The target is GlcG protein, possibly one domain of it: MQTKAILSQADVIQVLDAAQQEADSNGWAVTVAVTDDGGHLLALRRLDGAAPFSADVATHKARSAALGRKETQVFEEMINGGRTAFVTAPLQGLLSGGVPITLDGYVIGAIGISGVKPDQDVQVAKAGVAAITG
The starting binder is a 64-residue minibinder: SEFTLESLQAVLDAAEEAYDNGEPDKFEQIVADKFPGEEPVQFYALAKIFDEFPDKYQEYVKSQ

Backbone model:
């Protein structure tokens, strides 16, 4: 039997607030999604101006980062490199902007960002993660 | 049609033309027409359009 941390609702709020602050300071309209380590949604915050579709995309990015245990940029790079059959894998959101939340070597949740360029999505995601992991 | 890097680029090119013509409301239709019945592929392609043209799409959303 092994143990790992579980995100509290307070942790999730800190992640959301930090991600929003990073997006707001750059004038970026995004959706922020946070999941547990099983890829189930804990919270969603769609900022004003973020497209409705970005809610679905951010949620799927977070899920794919949690279950895949990698930044979703890795999966997008595989597809861009020619592994296009991977697009129909049973995970959607294989696009940059999903980042695992890792503590003491365990993935304990994930964040997903959608609404701006891929590298900007990742920047926002990492600002959110840093709020609770240092 | 089959999802390839070429068919994805064709969708991105069609999306850019639709936006330049003032018709970004056609993005979903462009994707659905290219990849009929292939929902995971349609989702991926539509997300790539938004990654490519996020400023243009945000302007469209604000104008609605």

The binder sits in a groove between two kinds of target surface. On one side are helices carrying F53, D56, V57, K61, E76, N80, T84 and V87. On the other are loops, notably G49 to A51, A89 to S96 and G115 to K117, with strand residue S114 beside them.

Most of the binder's contacts come from its helix 3. There, F43 packs on the target's F53, D56, V57, H60 and Q92, while Y44 reaches I79, V87 and L95. K48 forms a salt bridge with the target's E76, and D51 lies uncomfortably near two target acids, E76 and D121. Farther along, Y57 rests on A51. At the other end of the binder, F3 and L5 cover T84 and its neighbors.

All structures and outcomes here are computed, not measured, and any predicted effect on binding may prove mistaken. Each mutant is compared with the baseline, the best design so far.

### P40K/L46S

This mutant makes two swaps in helix 3, and together they are predicted to stabilize the complex. It becomes the baseline. P40 makes only slight contact with the target's V87 and Q92, whereas the K40 side chain hydrogen-bonds to the backbone of T88 and A89. S46 still touches F53, as L46 does. D51 also gains a salt bridge with the target's K61. The new polar contacts plausibly contribute, but the pair is not separated.

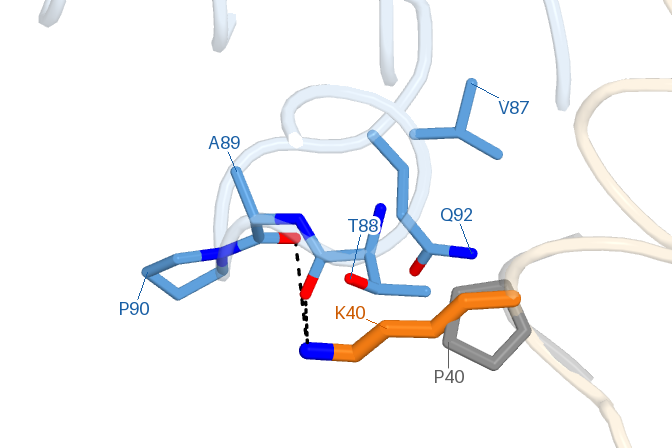
P40K beside the target's V87, T88, A89, P90 and Q92, with the old side chain in gray, the new one in orange and the target in blue. These views use one predicted model apiece and draw its polar contacts as dashes; some don't hold up in repeat predictions, and the text doesn't count them.

### K48M/D51Y

Both swaps remove a charge from helix 3, and the mutant is predicted to destabilize the complex strongly. The baseline stays. M48 keeps the packing on the target's L95 but loses the salt bridge with E76. Y51 gains contacts with L95 and S96 and still hydrogen-bonds to K61, yet its salt bridge there is gone. Losing two charge pairs is a likely reason, though the swaps cannot be judged separately.

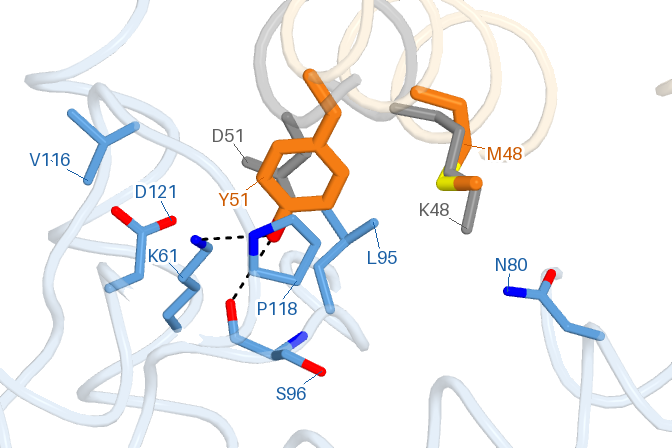
K48M and D51Y near the target's K61, L95, S96, P118 and D121.

### F3M

This single swap, in the loop before helix 1, is expected to hurt, so the baseline is unchanged. M3 packs on the same two target residues as F3, T84 and V87. Away from the swap, Q58 loses a hydrogen bond to the backbone of the target's G49. Losing the flat aromatic ring may matter, but the contacts by themselves don't settle it.

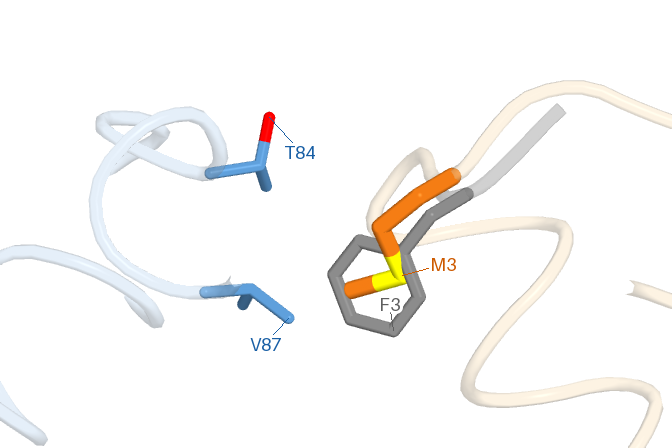
F3M against the target's T84 and V87.

### F27L

Position 27 is in helix 2, away from the interface. The swap is predicted to stabilize the complex, and L27 is carried into the baseline. Neither F27 nor L27 has a steady contact with the target, so the contacts offer no explanation. An effect within the binder itself is possible, but nothing here shows one.

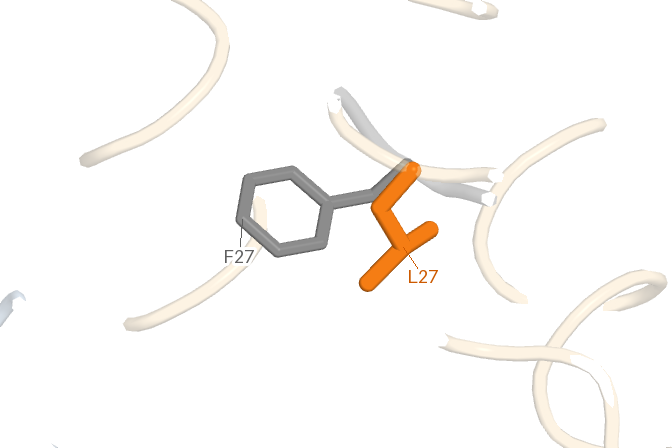
F27L in helix 2, with no target residue close enough to be drawn.

### D51M

Here D51 is swapped alone, and the complex is expected to suffer badly. The baseline stays. D51 has a salt bridge with the target's K61 and packs on P118. M51 touches K61, L95, S96 and P118, so it gains packing while giving up its charge. The likely inference is that greasy contact does not make up for the lost acid beside K61, even with E76 and D121 nearby.

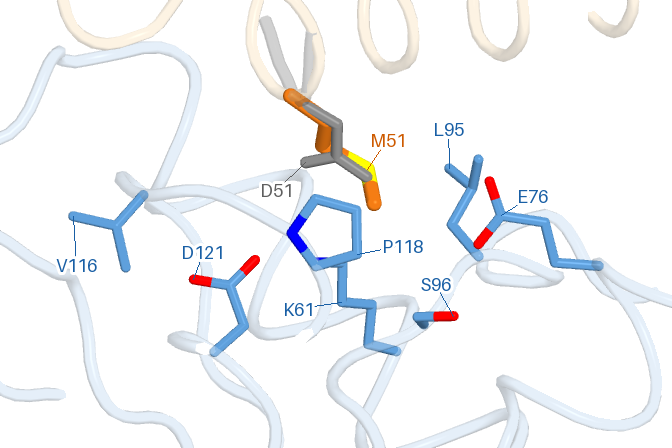
D51M among the target's K61, E76, L95, S96, P118 and D121.

### F3Y/K48I

One swap is in the N-terminal loop and the other in helix 3. The mutant is predicted to destabilize the complex by a wide margin, and the baseline holds. Y3 still packs on the target's T84 and V87. I48 still packs on L95, but it cannot form the salt bridge with E76. L5 and V41 also lose contacts with T84 and V87. The missing charge pair probably contributes, though F3Y may share the blame.

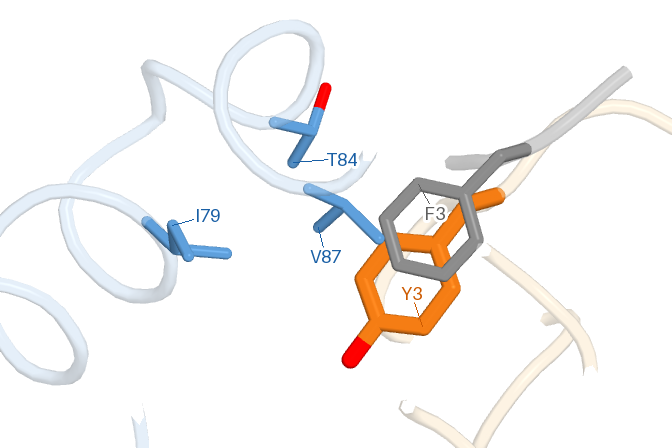
F3Y near the target's I79, T84 and V87.

### K48A/F50V

These two helix 3 swaps both shorten a side chain, and together they are expected to hurt. The baseline remains. A48 loses the salt bridge with the target's E76 and nearly all contact with L95. V50 packs on F53 and S54, but not on A51 or G115 as F50 does. D51 gains hydrogen bonds to S114 and G115, which evidently isn't enough. Lost reach at both positions is a reasonable explanation for the pair.

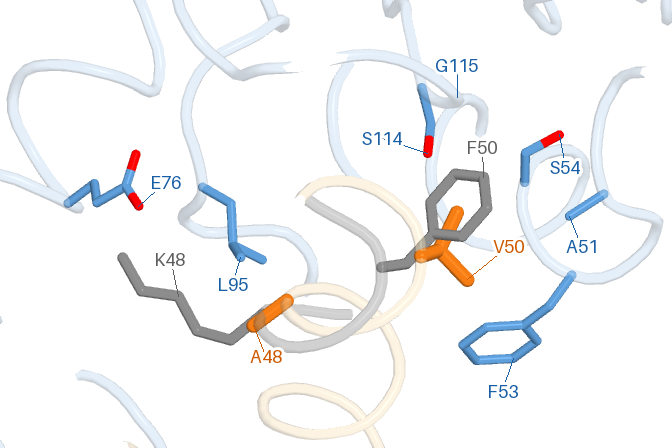
K48A and F50V near the target's A51, F53, S54, E76, L95 and G115.

### S46L/F50Y/P54G

Three swaps in helix 3 arrive together, and the mutant is predicted to stabilize the complex. All three enter the baseline, with position 46 returning to its starting leucine. L46 packs on the target's F53, as S46 does. Y50 packs on A51 and F53, keeping an aromatic ring there. G54 gives up P54's packing on V116 and K117. Meanwhile, D51 gains hydrogen bonds to S114 and to the backbone of G115. That added polar contact may help, but no single swap can be credited.

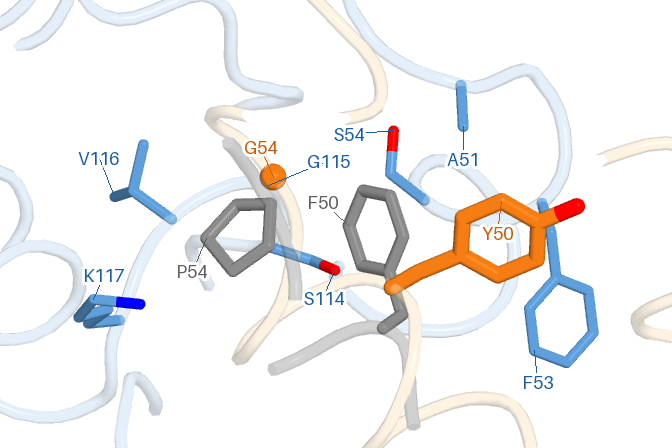
F50Y and P54G near the target's A51, F53, S54, G115, V116 and K117.

### F3N/K48N/D51W

This mutant combines a loop swap with two in helix 3, and it is expected to hurt severely. The baseline stays. The modelled positions of all three new side chains are too uncertain for their contacts to be read. What is replaced is clear: F3's packing on the target's T84 and V87, K48's salt bridge with E76, and D51's salt bridge with K61. Neither N48 nor W51 carries a charge to replace those pairs, a plausible part of the loss.

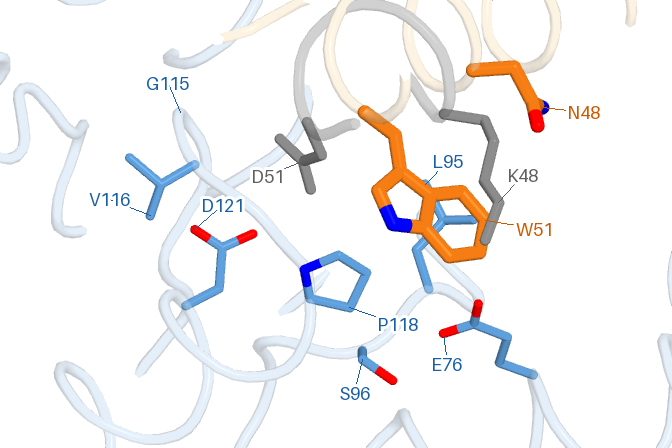
K48N and D51W near the target's E76, L95, S96, G115, P118 and D121.

### L46V/D51L/E52Y

All three swaps are in helix 3. Together they are predicted to destabilize the complex strongly, leaving the baseline in place. V46 still packs on the target's F53. L51 packs on P118 but loses the salt bridge with K61 and the hydrogen bonds to S114 and G115. Y52 makes only faint contact with K117, where the backbone of E52 has a hydrogen bond. The loss of two acids near target lysines is a likely factor, but the swaps are not separated.

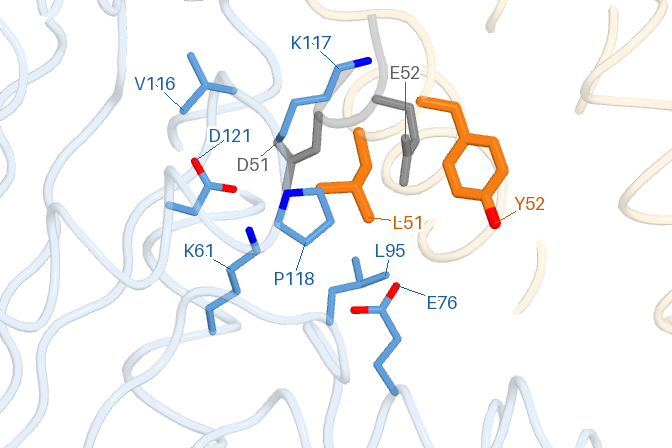
D51L and E52Y near the target's K61, V116, K117, P118 and D121.

### A47K

This lone swap puts a long, charged side chain in the middle of helix 3, and it is expected to hurt badly. The baseline is kept. A47 packs on the target's V57 and L95. K47 touches both, adds F53, and hydrogen-bonds to the backbone of Q92. More contacts, then, do not mean a better prediction. Perhaps the spot suits a small side chain better than a bulky charged one. F43 also loses its contact with D56.

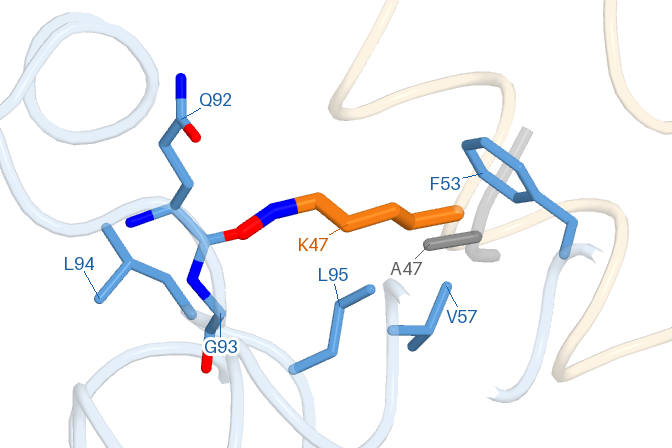
A47K near the target's F53, V57, Q92, G93 and L95.

### F3Y/D51E

One swap adds a hydroxyl to the ring at position 3, and the other lengthens the acid at position 51. The mutant is predicted to destabilize the complex, so the baseline stands. Y3 keeps the packing on the target's T84 and V87. E51 keeps the salt bridge with K61 and a hydrogen bond to S114, but loses the hydrogen bonds to the backbone of G115 and K117. The longer acid may fit less well, though F3Y clouds that reading.

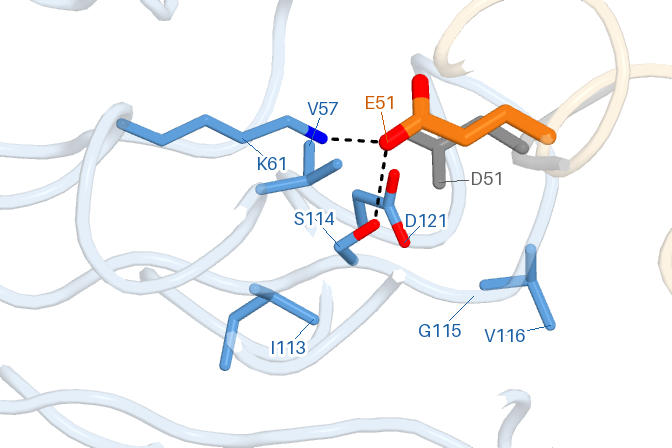
D51E near the target's K61, S114, G115, V116 and D121.

### Y44R/Y50M/Y57L

Three helix 3 tyrosines are replaced at once, and the complex is expected to suffer greatly. The baseline does not change. R44 still packs on the target's I79, V87 and L95, and it gains a salt bridge with E76. M50 touches the same residues as Y50, A51 and F53. L57 keeps A51 but loses G49 and A50. Losing three aromatic rings is a fair suspect, but which one matters most is unknown.

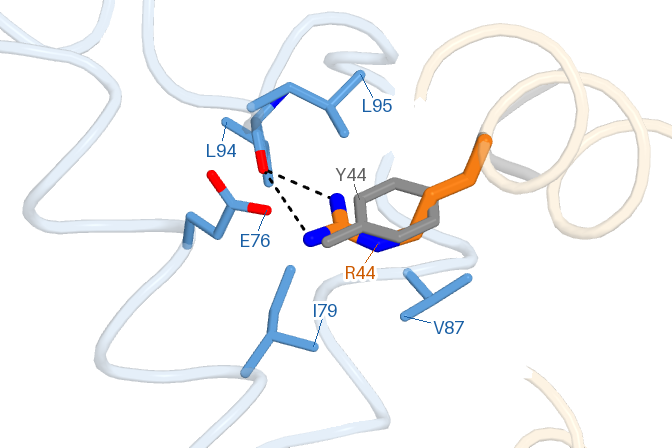
Y44R near the target's E76, I79, V87, L94 and L95.

### E52K

This single swap reverses the charge at position 52 and is predicted to destabilize the complex. The baseline remains. The backbone of E52 hydrogen-bonds to the target's K117, and its side chain packs on P118. K52 has no steady contact with the target. Placing a lysine near K117 probably brings like charges together. D51 also loses its hydrogen bond to S114.

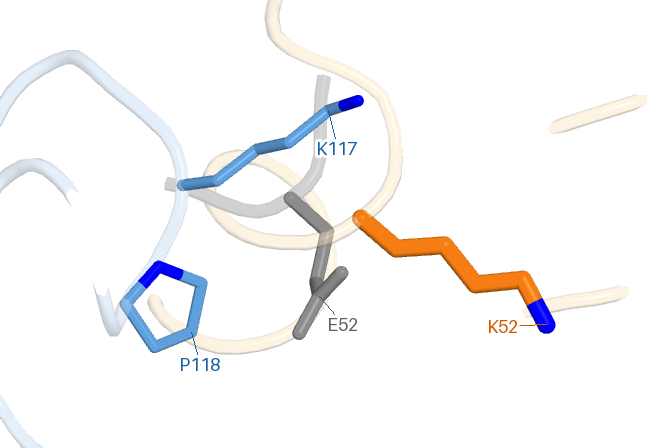
E52K near the target's K117 and P118.

### F3W/F43M

Two aromatic positions change, one in the N-terminal loop and one in helix 3. The mutant is expected to hurt a great deal, and the baseline holds. W3 packs on the target's T84 and V87, as F3 does. F43 covers F53, D56, V57, H60 and Q92, but M43 packs only on F53. That shrunken contact is the likelier cause, although F3W is not ruled out.

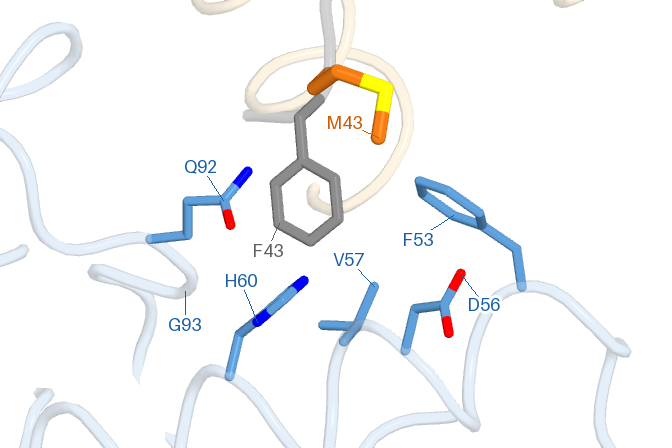
F43M near the target's F53, D56, V57, H60 and Q92.

### K40H/Y44F/Y57S

All three swaps are in helix 3, and the mutant is predicted to destabilize the complex strongly. The baseline is untouched. H40 hydrogen-bonds to the backbone of the target's A89, but not of T88. F44 packs on the same residues as Y44. S57 only grazes G49 and A51, where Y57 packs firmly. The loss of a large ring at 57 is a sensible suspect, but the three swaps remain tangled.

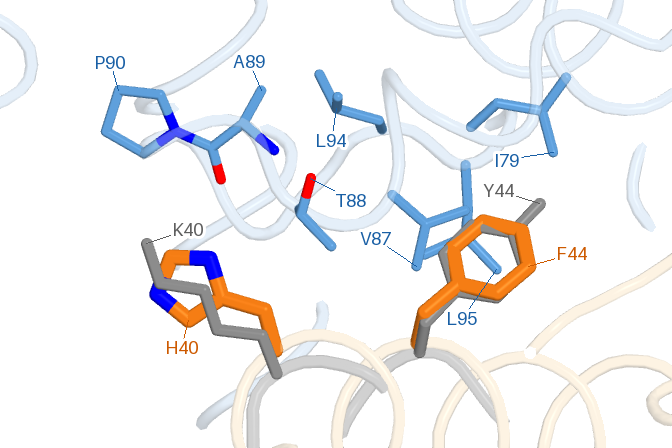
K40H and Y44F near the target's I79, V87, T88, A89, P90 and L95.

### D51T

Position 51 changes alone again, this time to a small, polar, uncharged residue. The swap is expected to hurt badly, and the baseline stays. T51 packs on the target's P118 but loses D51's salt bridge with K61 and its hydrogen bonds to S114, G115 and K117. Polarity without charge does not appear to be enough here. E52 also loses its backbone hydrogen bond to K117.

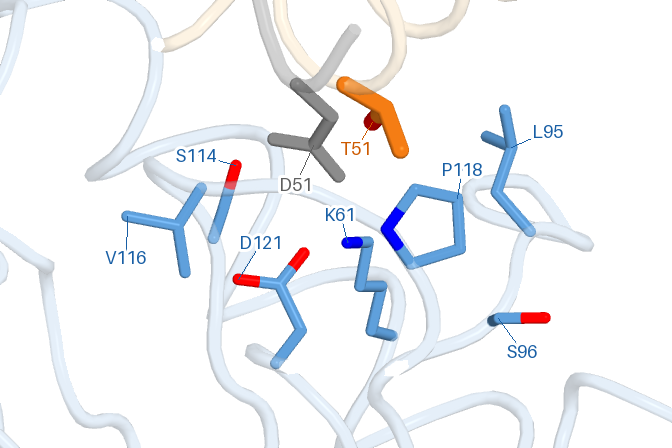
D51T near the target's K61, S114, P118 and D121.

### The best design and what the target wants

The best design is the S46L/F50Y/P54G mutant, which also carries P40K and F27L. It is predicted to bind far better than the start: SEFTLESLQAVLDAAEEAYDNGEPDKLEQIVADKFPGEEKVQFYALAKIYDEFGDKYQEYVKSQ

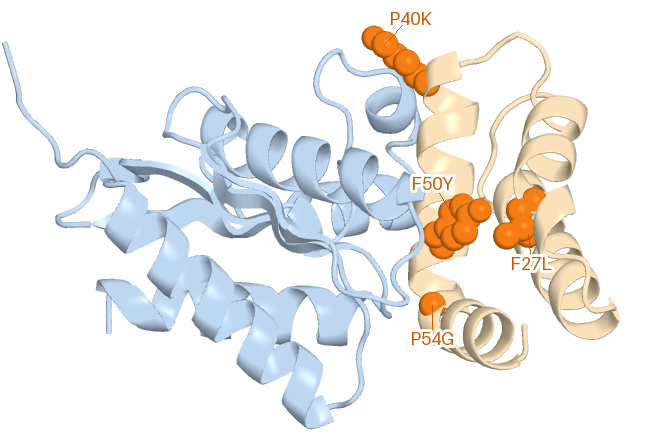
The whole final complex, with the target in pale blue, the binder in pale orange and the side chains that differ from the start as orange spheres.

The predictions favor a binder whose helix 3 combines aromatic packing with well-placed charges. The clearest case is position 51, which wants an aspartate facing the target's K61. Methionine and threonine each fail there alone, and glutamate, tested only alongside F3Y, is no improvement. At 48, a lysine facing E76 is favored; every replacement loses that salt bridge and does worse, though always in company.

Position 47 wants to stay small, near V57 and L95, and 52 should not become a lysine beside K117. Position 3 favors phenylalanine over T84 and V87: methionine does worse alone, while tyrosine, tryptophan and asparagine do worse in combinations.

Large aromatic side chains look right at 43, 44, 50 and 57, but only combined mutants support this. Lysine at 40 and glycine at 54 likewise belong to winning groups without separate proof. Position 46 accepts leucine or serine against F53, with no clear preference. Leucine at 27 helps for reasons the contacts don't reveal.

Above all, the predictions advise against trading a charge pair for greasy contact, or judging a swap by how many residues it touches.